# Fitting an antibody to an acidic helix of DivK

This site on the polar-differentiation response regulator DivK sets a row of helical glutamates beside exposed hydrophobic side chains. An antibody Fv has to cover the greasy surface without stranding the carboxylates, which are costly to take out of water. All the structures here are predictions, and every effect on binding is computed from them rather than measured.

Target: MIENKLVIAVVDDDSRLLESMEDLLESTGYMARCFSSPVSLLTRGLGGIDLVITDIGMPDINGFELREIVQEVRPDIPVFLITGRHEIADQERAQGITGFFRKPFDGQALLAAIGEALHKRRMEGGHEN

Starting Fv: VH: QITLKESGPTLVKPTQTLTLTCTFSGFSFSTSSVKISWIRQPPGKALEWLASIYWFDIKINNPSLKSRLTVTKDTSKNQVVLTMTNMDPVDTATYYCARVPLNYQQKFSPDIWGQGTLVTVSS VL: DIQMTQSPSSLSTSVGDRVTITCRASQDIRNKLAWYQQKPGKAPKLLIYAASSLESGVASRFSGSGSGTDFTFTISSLQPEDVATYFCQQRHNGTKTFGQGTKLEIK

Structure prediction before any mutation:
């Protein structure tokens, strides 16, 4: 039997961030899939992905736009946004949206939020609304 | 100048399959900045979204019609094709294709529409 | 599924009058709402996107406001060329629903 790890896609144009995120996520028991652009994620497709973490400030398709596409194609998976702009995170939080993280971020806080979102998704999937 | 134009039959019999082609110019569908949506309007009624297709080949159908709809693209011809099976008189409508920008100020709203083509389904 | 309730269904008013049309969403859609104008036999024309952003080339007498569930479209001073049907469209969480429309006439 193959163990089914939850798959977390990470999208950021900074390769050093991607390496750090991969190390963090896989040390916790997730399978990380790292992408240097939204286009590379979307070309691979969203199949088998359980959560997306994306930077906001990317060319052509930014993180907000990627979230819109994911919500259209796979409304069942959570999307976390990361940003170096505090005012953007505060604006989205005021609209009641969770899963926004400021760079630099606390890895333990990020992992806790990931765990909560994936647990909530599993519970909501069991309680079809 | 950006234009879209719907083409195909204007009269279809019940149970037949409708095939409509959207031909567009003034932009390249091979870019990451747009998707094409099909939207219909029955006479005197609200618009209804049918399906969308991204340049990276992801397709999304209206769940209420999903088994009846197929959307394909031919980027080299600047064309998107809608196929809708098992047509019924209630499907009589004006059918539009429209461009939806993806990365412009989070617009994600159809901004440029074709003229539309009326498709009548009757025996 | 997100329902859009638009009011009024029709409106007859005078040139120069202020026109107000509303859409209510059955659930919170934040600012993911657009307003369209459609003249008889023509394709819809985008006027307002993201609840309040004016589309390029659209006259400044058109405006939109609101967030969450209650949205308002306004024409500050009605012109003869504004005779049309107006409707909203939501795009929250991959769903797309259009309002039934408001037919605007001059009288």
């Amino acid at each position: 039997m193959i163990e089914n790890k939850l798959v977390i896609a990470v999208v950021d144009d900074d390769s050093r961030l991607l390496e750090s995120m991969e190390d963090l996520l896989e040390s916790t028991g997730y399978m990380a899939r790292c992408f240097s652009s939204p286009v590379s994620l979307l070309t691979r497709g969203l199949g088998g992905i359980d959560l997306v973490i994306t930077d906001i400030g990317m060319p052509d398709i930014n993180g907000f736009e990627l979230r819109e596409i994911v919500q259209e194609v796979r409304p069942d998976i959570p999307v976390f946004l990361i940003t170096g702009r505090h005012e953007i995170a505060d604006q989205e939080r005021a609209q009641g949206i969770t899963g926004f993280f400021r760079k630099p971020f606390d890895g333990q806080a990020l992992l806790a939020a990931i765990g909560e979102a994936l647990h909530k998704r599993r519970m909501e999937g069991g309680h079809e609304n | 100048q950006i234009t879209l134009k719907e083409s195909g039959p204007t009269l279809v019999k019940p149970t037949q399959t409708l095939t409509l082609t959207c031909t567009f110019s003034g932009f390249s569908f091979s870019t990451s900045s747009v998707k094409i949506s099909w939207i219909r309007q029955p006479p005197g009624k609200a618009l209804e979204w049918l399906a969308s297709i991204y340049w990276f080949d992801i397709k999304i159908n209206n769940p209420s019609l999903k088994s009846r709809l197929t959307v394909t693209k031919d980027t080299s011809k600047n064309q998107v094709v809608l196929t809708m099976t098992n047509m019924d008189p209630v499907d009589t409508a004006t059918y539009y294709c429209a461009r939806v920008p993806l990365n412009y100020q989070q617009k994600f709203s159809p901004d440029i529409w074709g003229q539309g083509t009326l498709v009548t389904v009757s025996s | 599924d997100i329902q859009m309730t638009q009011s009024p269904s029709s409106l007859s008013t005078s040139v120069g009058d202020r026109v107000t049309i509303t859409c209510r969403a059955s659930q919170d859609i934040r600012n993911k709402l657009a307003w369209y104008q459609q003249k008889p036999g023509k394709a819809p024309k985008l006027l307002i996107y993201a609840a309040s952003s004016l589309e390029s080339g659209v006259a400044s007498r058109f405006s939109g406001s609101g967030s969450g569930t209650d949205f308002t479209f306004t024409i500050s001073s009605l012109q003869p060329e504004d005779v049309a049907t107006y409707f909203c469209q939501q795009r929250h969480n991959g769903t797309k629903t259009f309002g039934q429309g408001t037919k605007l006439e001059i009288k």

Numbering runs sequentially along each chain. Antibody residues are marked heavy or light, and all others belong to DivK.

## Aromatic rings against the helix

The first variant swaps heavy tyrosine 54 to tryptophan. In CDR-H2, the tyrosine lies against Ile69 and hydrogen-bonds to Glu72. The variant ranks far worse than the start. The complex cannot be modelled reliably, so we can only suspect that the missing hydroxyl or the larger ring is responsible.

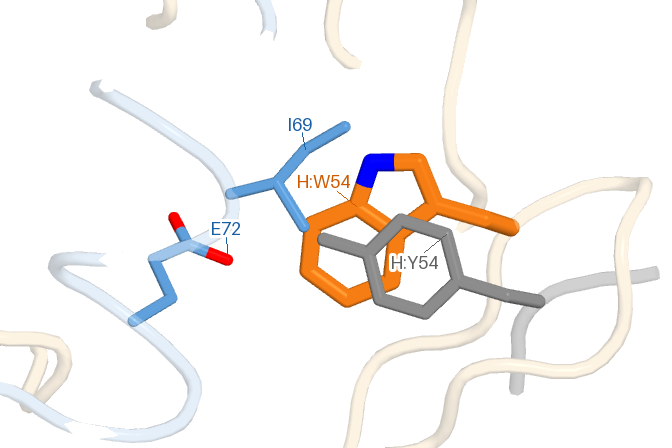
Heavy tyrosine 54 to tryptophan beside Ile69 and Glu72, with the old side chain gray, the new one orange and the target's residues blue. Dashes in these pictures mark polar contacts in a single prediction; the description keeps to bonds found in a majority of the models.

In CDR-H3, the next swap takes heavy phenylalanine 108 to tyrosine, altering a ring that rests on Glu65, Glu68 and Ile69. This too ranks far worse, with no trustworthy placement of the antibody. Perhaps there is no room for a hydroxyl against the helix.

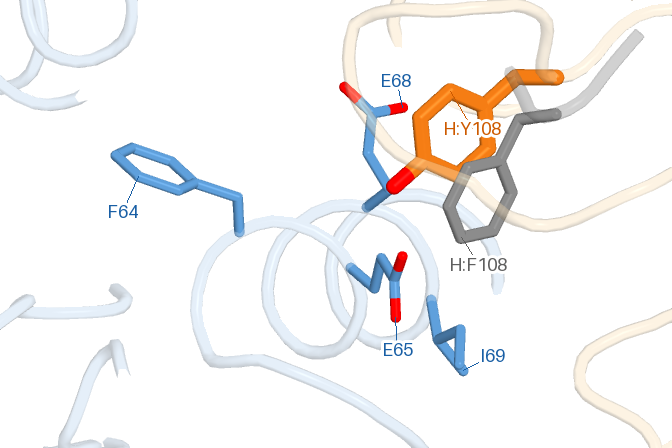
Heavy phenylalanine 108 to tyrosine, with Phe64, Glu65, Glu68 and Ile69.

## Around Glu65 and the adjoining loop

Two swaps come together: heavy serine 33 to arginine in CDR-H1 and heavy tyrosine 104 to serine in CDR-H3. The original serine has no regular partner, and the tyrosine only grazes Glu65. The pair ranks better and becomes the running best. Heavy Arg33 forms a salt bridge with Glu65, lies along Asp60 and hydrogen-bonds to its backbone, while heavy Ser104 brushes Asn62 and Glu65. A long cation plausibly suits this acidic corner, though neither swap is tested alone.

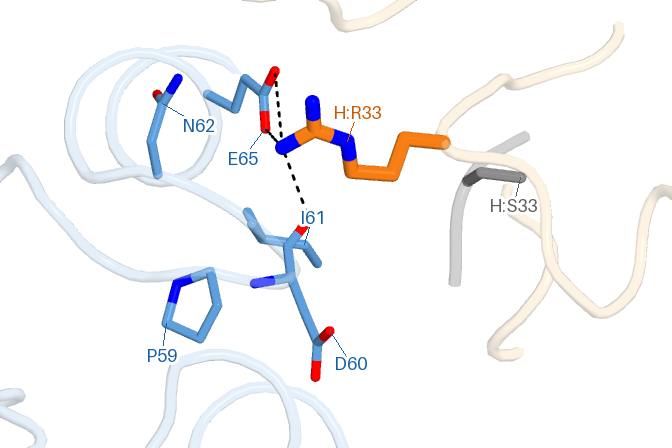
Heavy serine 33 to arginine, with the target stretch from Pro59 to Asn62, and Glu65.

Next door in CDR-H3, changing heavy glutamine 105 to glycine removes a side chain that makes no lasting contact. The ranking improves again, and the swap is kept. The glycine sits lightly by Glu65, Glu68 and Arg93, and heavy Ser104 gains a backbone hydrogen bond to Arg93, although heavy Phe108 leaves Glu65. Glycine's flexibility may let the loop settle more comfortably.

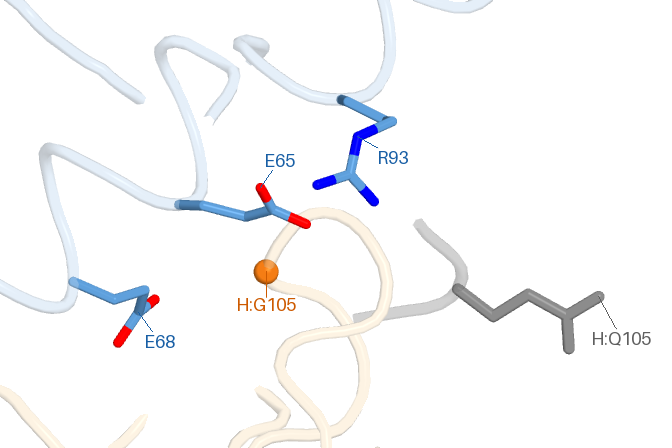
Heavy glutamine 105 to glycine near Glu65, Glu68 and Arg93, with the old binder laid onto the new pose.

## The glutamates along the helix

In CDR-L1, light lysine 32 to histidine replaces a salt-bridge partner of Glu68. The variant ranks about level with the running best, which keeps its lysine. Histidine only skims Glu68 and Gln71, so this bridge seems dispensable, perhaps because light Arg91 also pairs with Glu68.

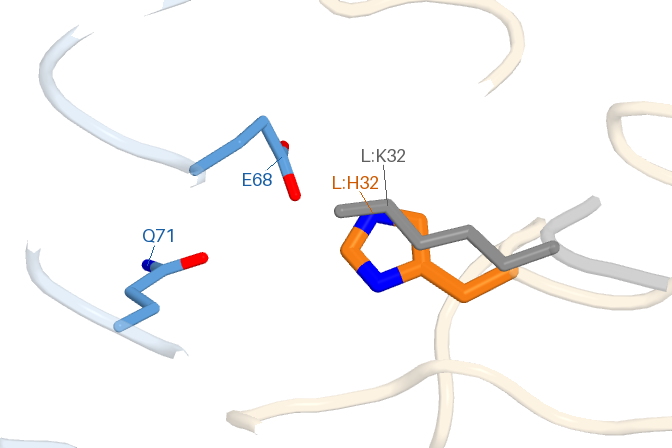
Light lysine 32 to histidine, with Glu68 and Gln71.

Another variant combines heavy tyrosine 54 to tryptophan with heavy serine 104 to tryptophan. The tyrosine still meets Ile69 and Glu72, while the serine now hydrogen-bonds to Asn62 and, through its backbone, to Glu65 and Arg93. The result ranks far worse, and no dependable pose emerges. The swap at heavy 54 has already done that alone, so we learn little about heavy 104.

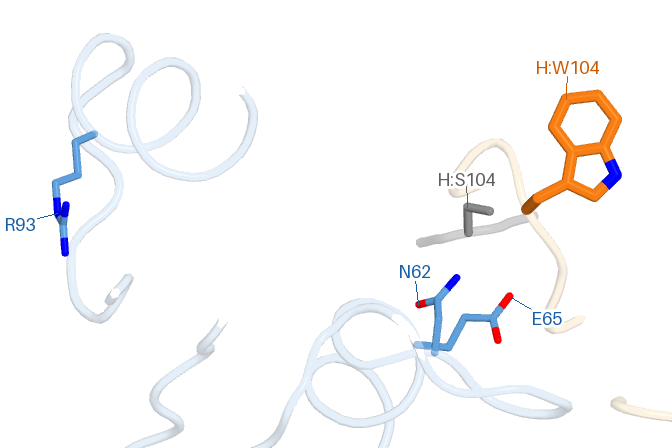
Heavy serine 104 to tryptophan, with Asn62, Glu65 and Arg93.

Heavy tyrosine 54 to histidine puts a smaller ring where the phenol touches Ile69 and bonds to Glu72. It ranks far worse. Histidine keeps Ile69 but loses the hydrogen bond, and heavy Ser104 loses its backbone bonds too. Excess bulk cannot explain this case, which suggests that the position needs a hydroxyl with enough reach for Glu72.

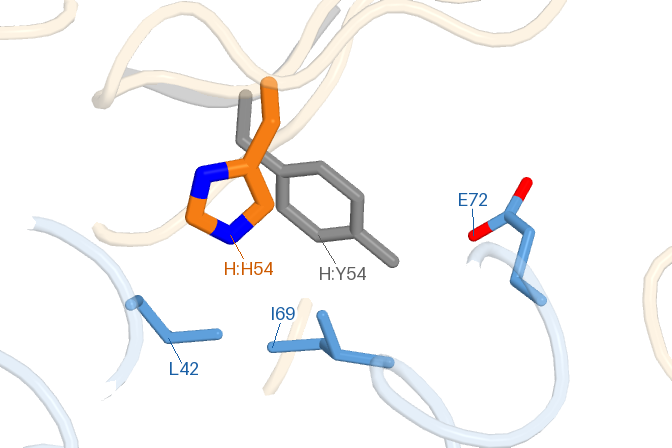
Heavy tyrosine 54 to histidine, with Leu42, Ile69 and Glu72.

## The two CDR3 loops

Heavy glutamine 106 to alanine trims a side chain that leans on Arg93. This variant ranks worse. Alanine makes no persistent contact, and new packing by heavy Leu102 on Ile69 and heavy Phe108 on Glu65 apparently fails to compensate.

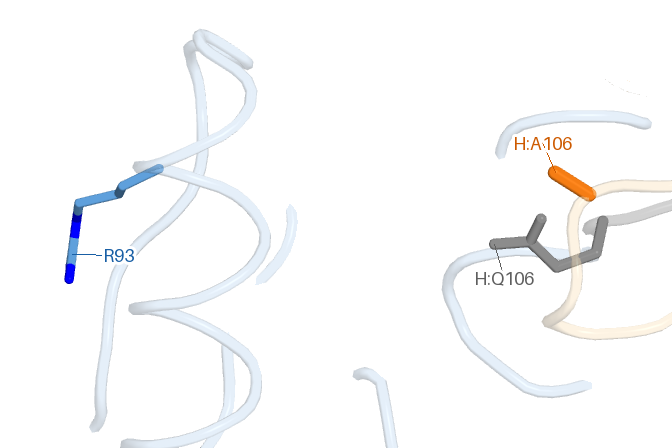
Heavy glutamine 106 to alanine, with Arg93.

Heavy asparagine 103 to arginine arrives with light asparagine 93 to threonine. Both asparagines make only glancing contacts, the heavy one with Glu65 and the light one with Gln71 and Pro75. Together the swaps rank worse. The arginine finds no salt bridge, and the threonine has no steady partner. Heavy Leu102 loses Glu65, while heavy Ser104 and heavy Gln106 lose contacts with Arg93, hinting that CDR-H3 is disturbed.

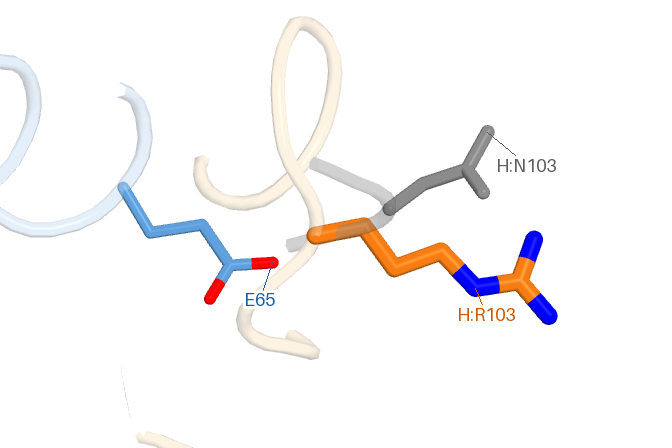
Heavy asparagine 103 to arginine, with Glu65.

Light asparagine 93 to threonine then appears alongside light glycine 94 to lysine, where the glycine just reaches Gln71 and Glu72. The ranking hardly moves, and neither swap is carried forward. The threonine again stays clear, and the lysine merely brushes Glu72 and Val73. Positive charge seems to add little without a definite partner.

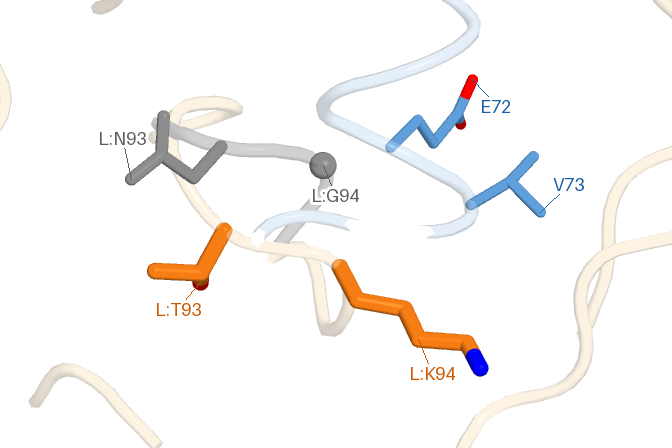
Light glycine 94 to lysine and light asparagine 93 to threonine near Glu72 and Val73, with the old binder laid onto the new pose.

Heavy phenylalanine 108 to leucine is paired with light arginine 91 to tyrosine. At this stage the ring covers Glu68 and Ile69, and the arginine bridges to Glu68. The combination ranks worse. Leucine retains only Glu68, and tyrosine does not engage the target, although light Asn93 gains a hydrogen bond to Gln71. The lost packing, the lost bridge or both could account for the drop.

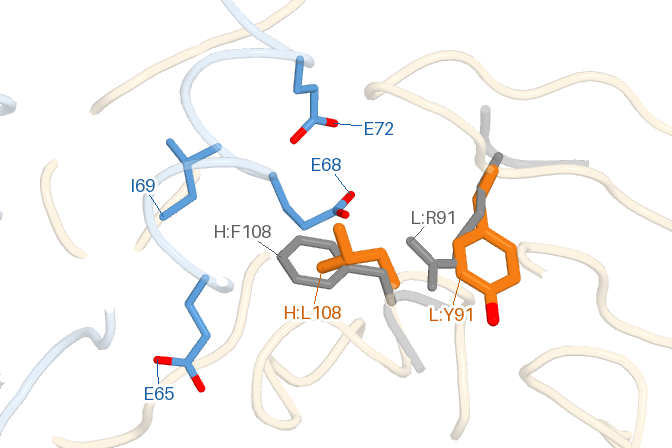
Heavy phenylalanine 108 to leucine and light arginine 91 to tyrosine, with Glu65, Glu68, Ile69 and Glu72.

## The hydrophobic patch and its borders

Back in CDR-H2, heavy tryptophan 55 to phenylalanine comes with heavy isoleucine 60 to leucine. The tryptophan sits on Ile61 and the isoleucine on Glu72. This pair ranks far better and takes over as the running best. Heavy Phe55 covers both Val39 and Ile61, while heavy Leu60 scarcely meets Glu72 and Val73. Heavy Arg33 moves its salt bridge from Glu65 to Asp60 and also settles against Val39, at the same time as heavy Tyr54 leaves Ile69 and heavy Ile58 leaves Leu42. The smaller ring may allow a closer fit around the target's loop, but the two swaps cannot be separated.

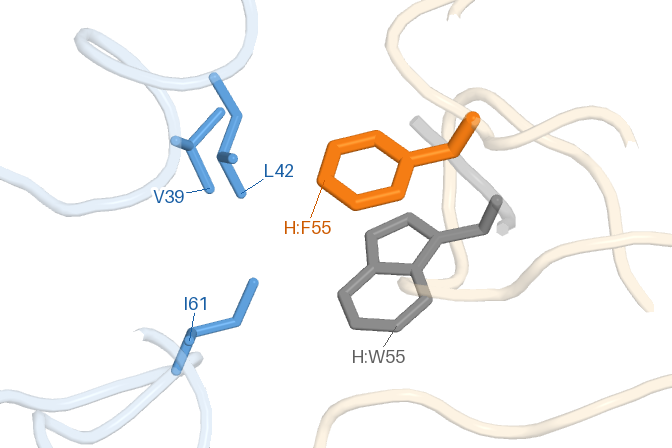
Heavy tryptophan 55 to phenylalanine, with Val39, Leu42 and Ile61.

On this background, heavy tyrosine 54 to tryptophan replaces a residue that bonds to Glu72 and touches Val73. Once more it ranks far worse. Here the indole can be placed, spanning Ile69, Glu72 and Val73, but it makes no hydrogen bond, and heavy Asn103 loses its hold on Asp60 and Ile61. Broader packing appears to be no substitute for the hydroxyl.

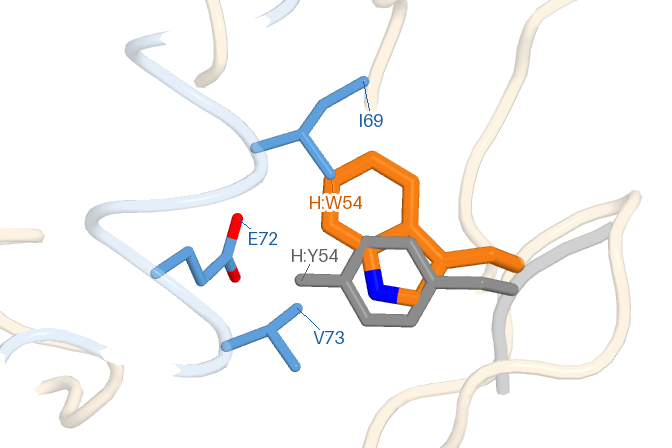
Heavy tyrosine 54 to tryptophan, with Ile69, Glu72 and Val73.

Heavy asparagine 103 to glutamate changes a residue that now hydrogen-bonds to the Asp60 backbone and rests on Ile61. The variant ranks far below the running best. Both contacts vanish, as does the backbone bond from heavy Gly105 to Glu65, and the glutamate only grazes Glu65. Repulsion probably contributes, but since the arginine variant also ranks worse, a short neutral amide may simply fit best.

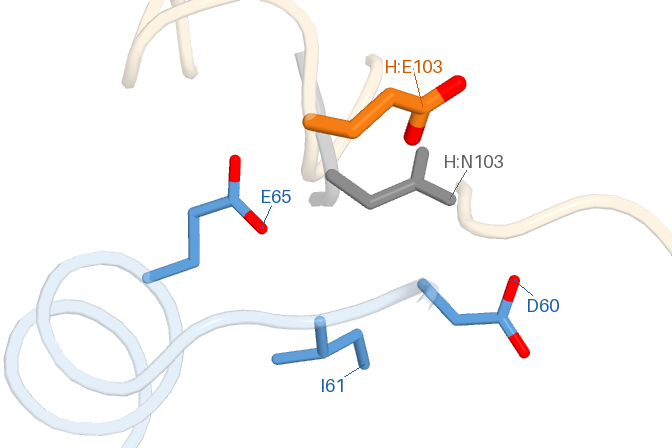
Heavy asparagine 103 to glutamate, with Asp60, Ile61 and Glu65.

## The interface as a whole

The best design ranks far better than the start and has a confidently predicted interface. It carries five heavy-chain swaps: serine 33 to arginine, tryptophan 55 to phenylalanine, isoleucine 60 to leucine, tyrosine 104 to serine and glutamine 105 to glycine.

Best design: VH: QITLKESGPTLVKPTQTLTLTCTFSGFSFSTSRVKISWIRQPPGKALEWLASIYFFDIKLNNPSLKSRLTVTKDTSKNQVVLTMTNMDPVDTATYYCARVPLNSGQKFSPDIWGQGTLVTVSS VL: DIQMTQSPSSLSTSVGDRVTITCRASQDIRNKLAWYQQKPGKAPKLLIYAASSLESGVASRFSGSGSGTDFTFTISSLQPEDVATYFCQQRHNGTKTFGQGTKLEIK

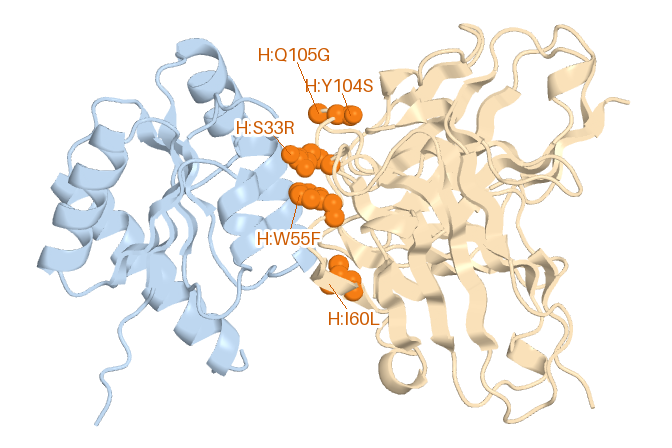
The whole final complex, with DivK pale blue, the antibody pale orange and the side chains that differ from the start as orange spheres.

The predictions favor a well-placed partner for each contacted carboxylate: heavy Arg33 for Asp60, the heavy Gly105 backbone for Glu65, light Arg91 and the more replaceable light Lys32 for Glu68, and heavy Lys35 with heavy Tyr54 for Glu72. The preference for that tyrosine is the best supported.

Over the hydrophobic surface, they favor phenylalanines at heavy 55, 56 and 108, covering Val39, Leu42, Ile61 and Ile69. CDR-H3 fares best with asparagine at heavy 103, small residues at heavy 104 and 105, and glutamine retained at heavy 106. The changes to avoid are tryptophan or histidine at heavy 54, a hydroxyl on heavy Phe108, and long charged side chains at heavy 103.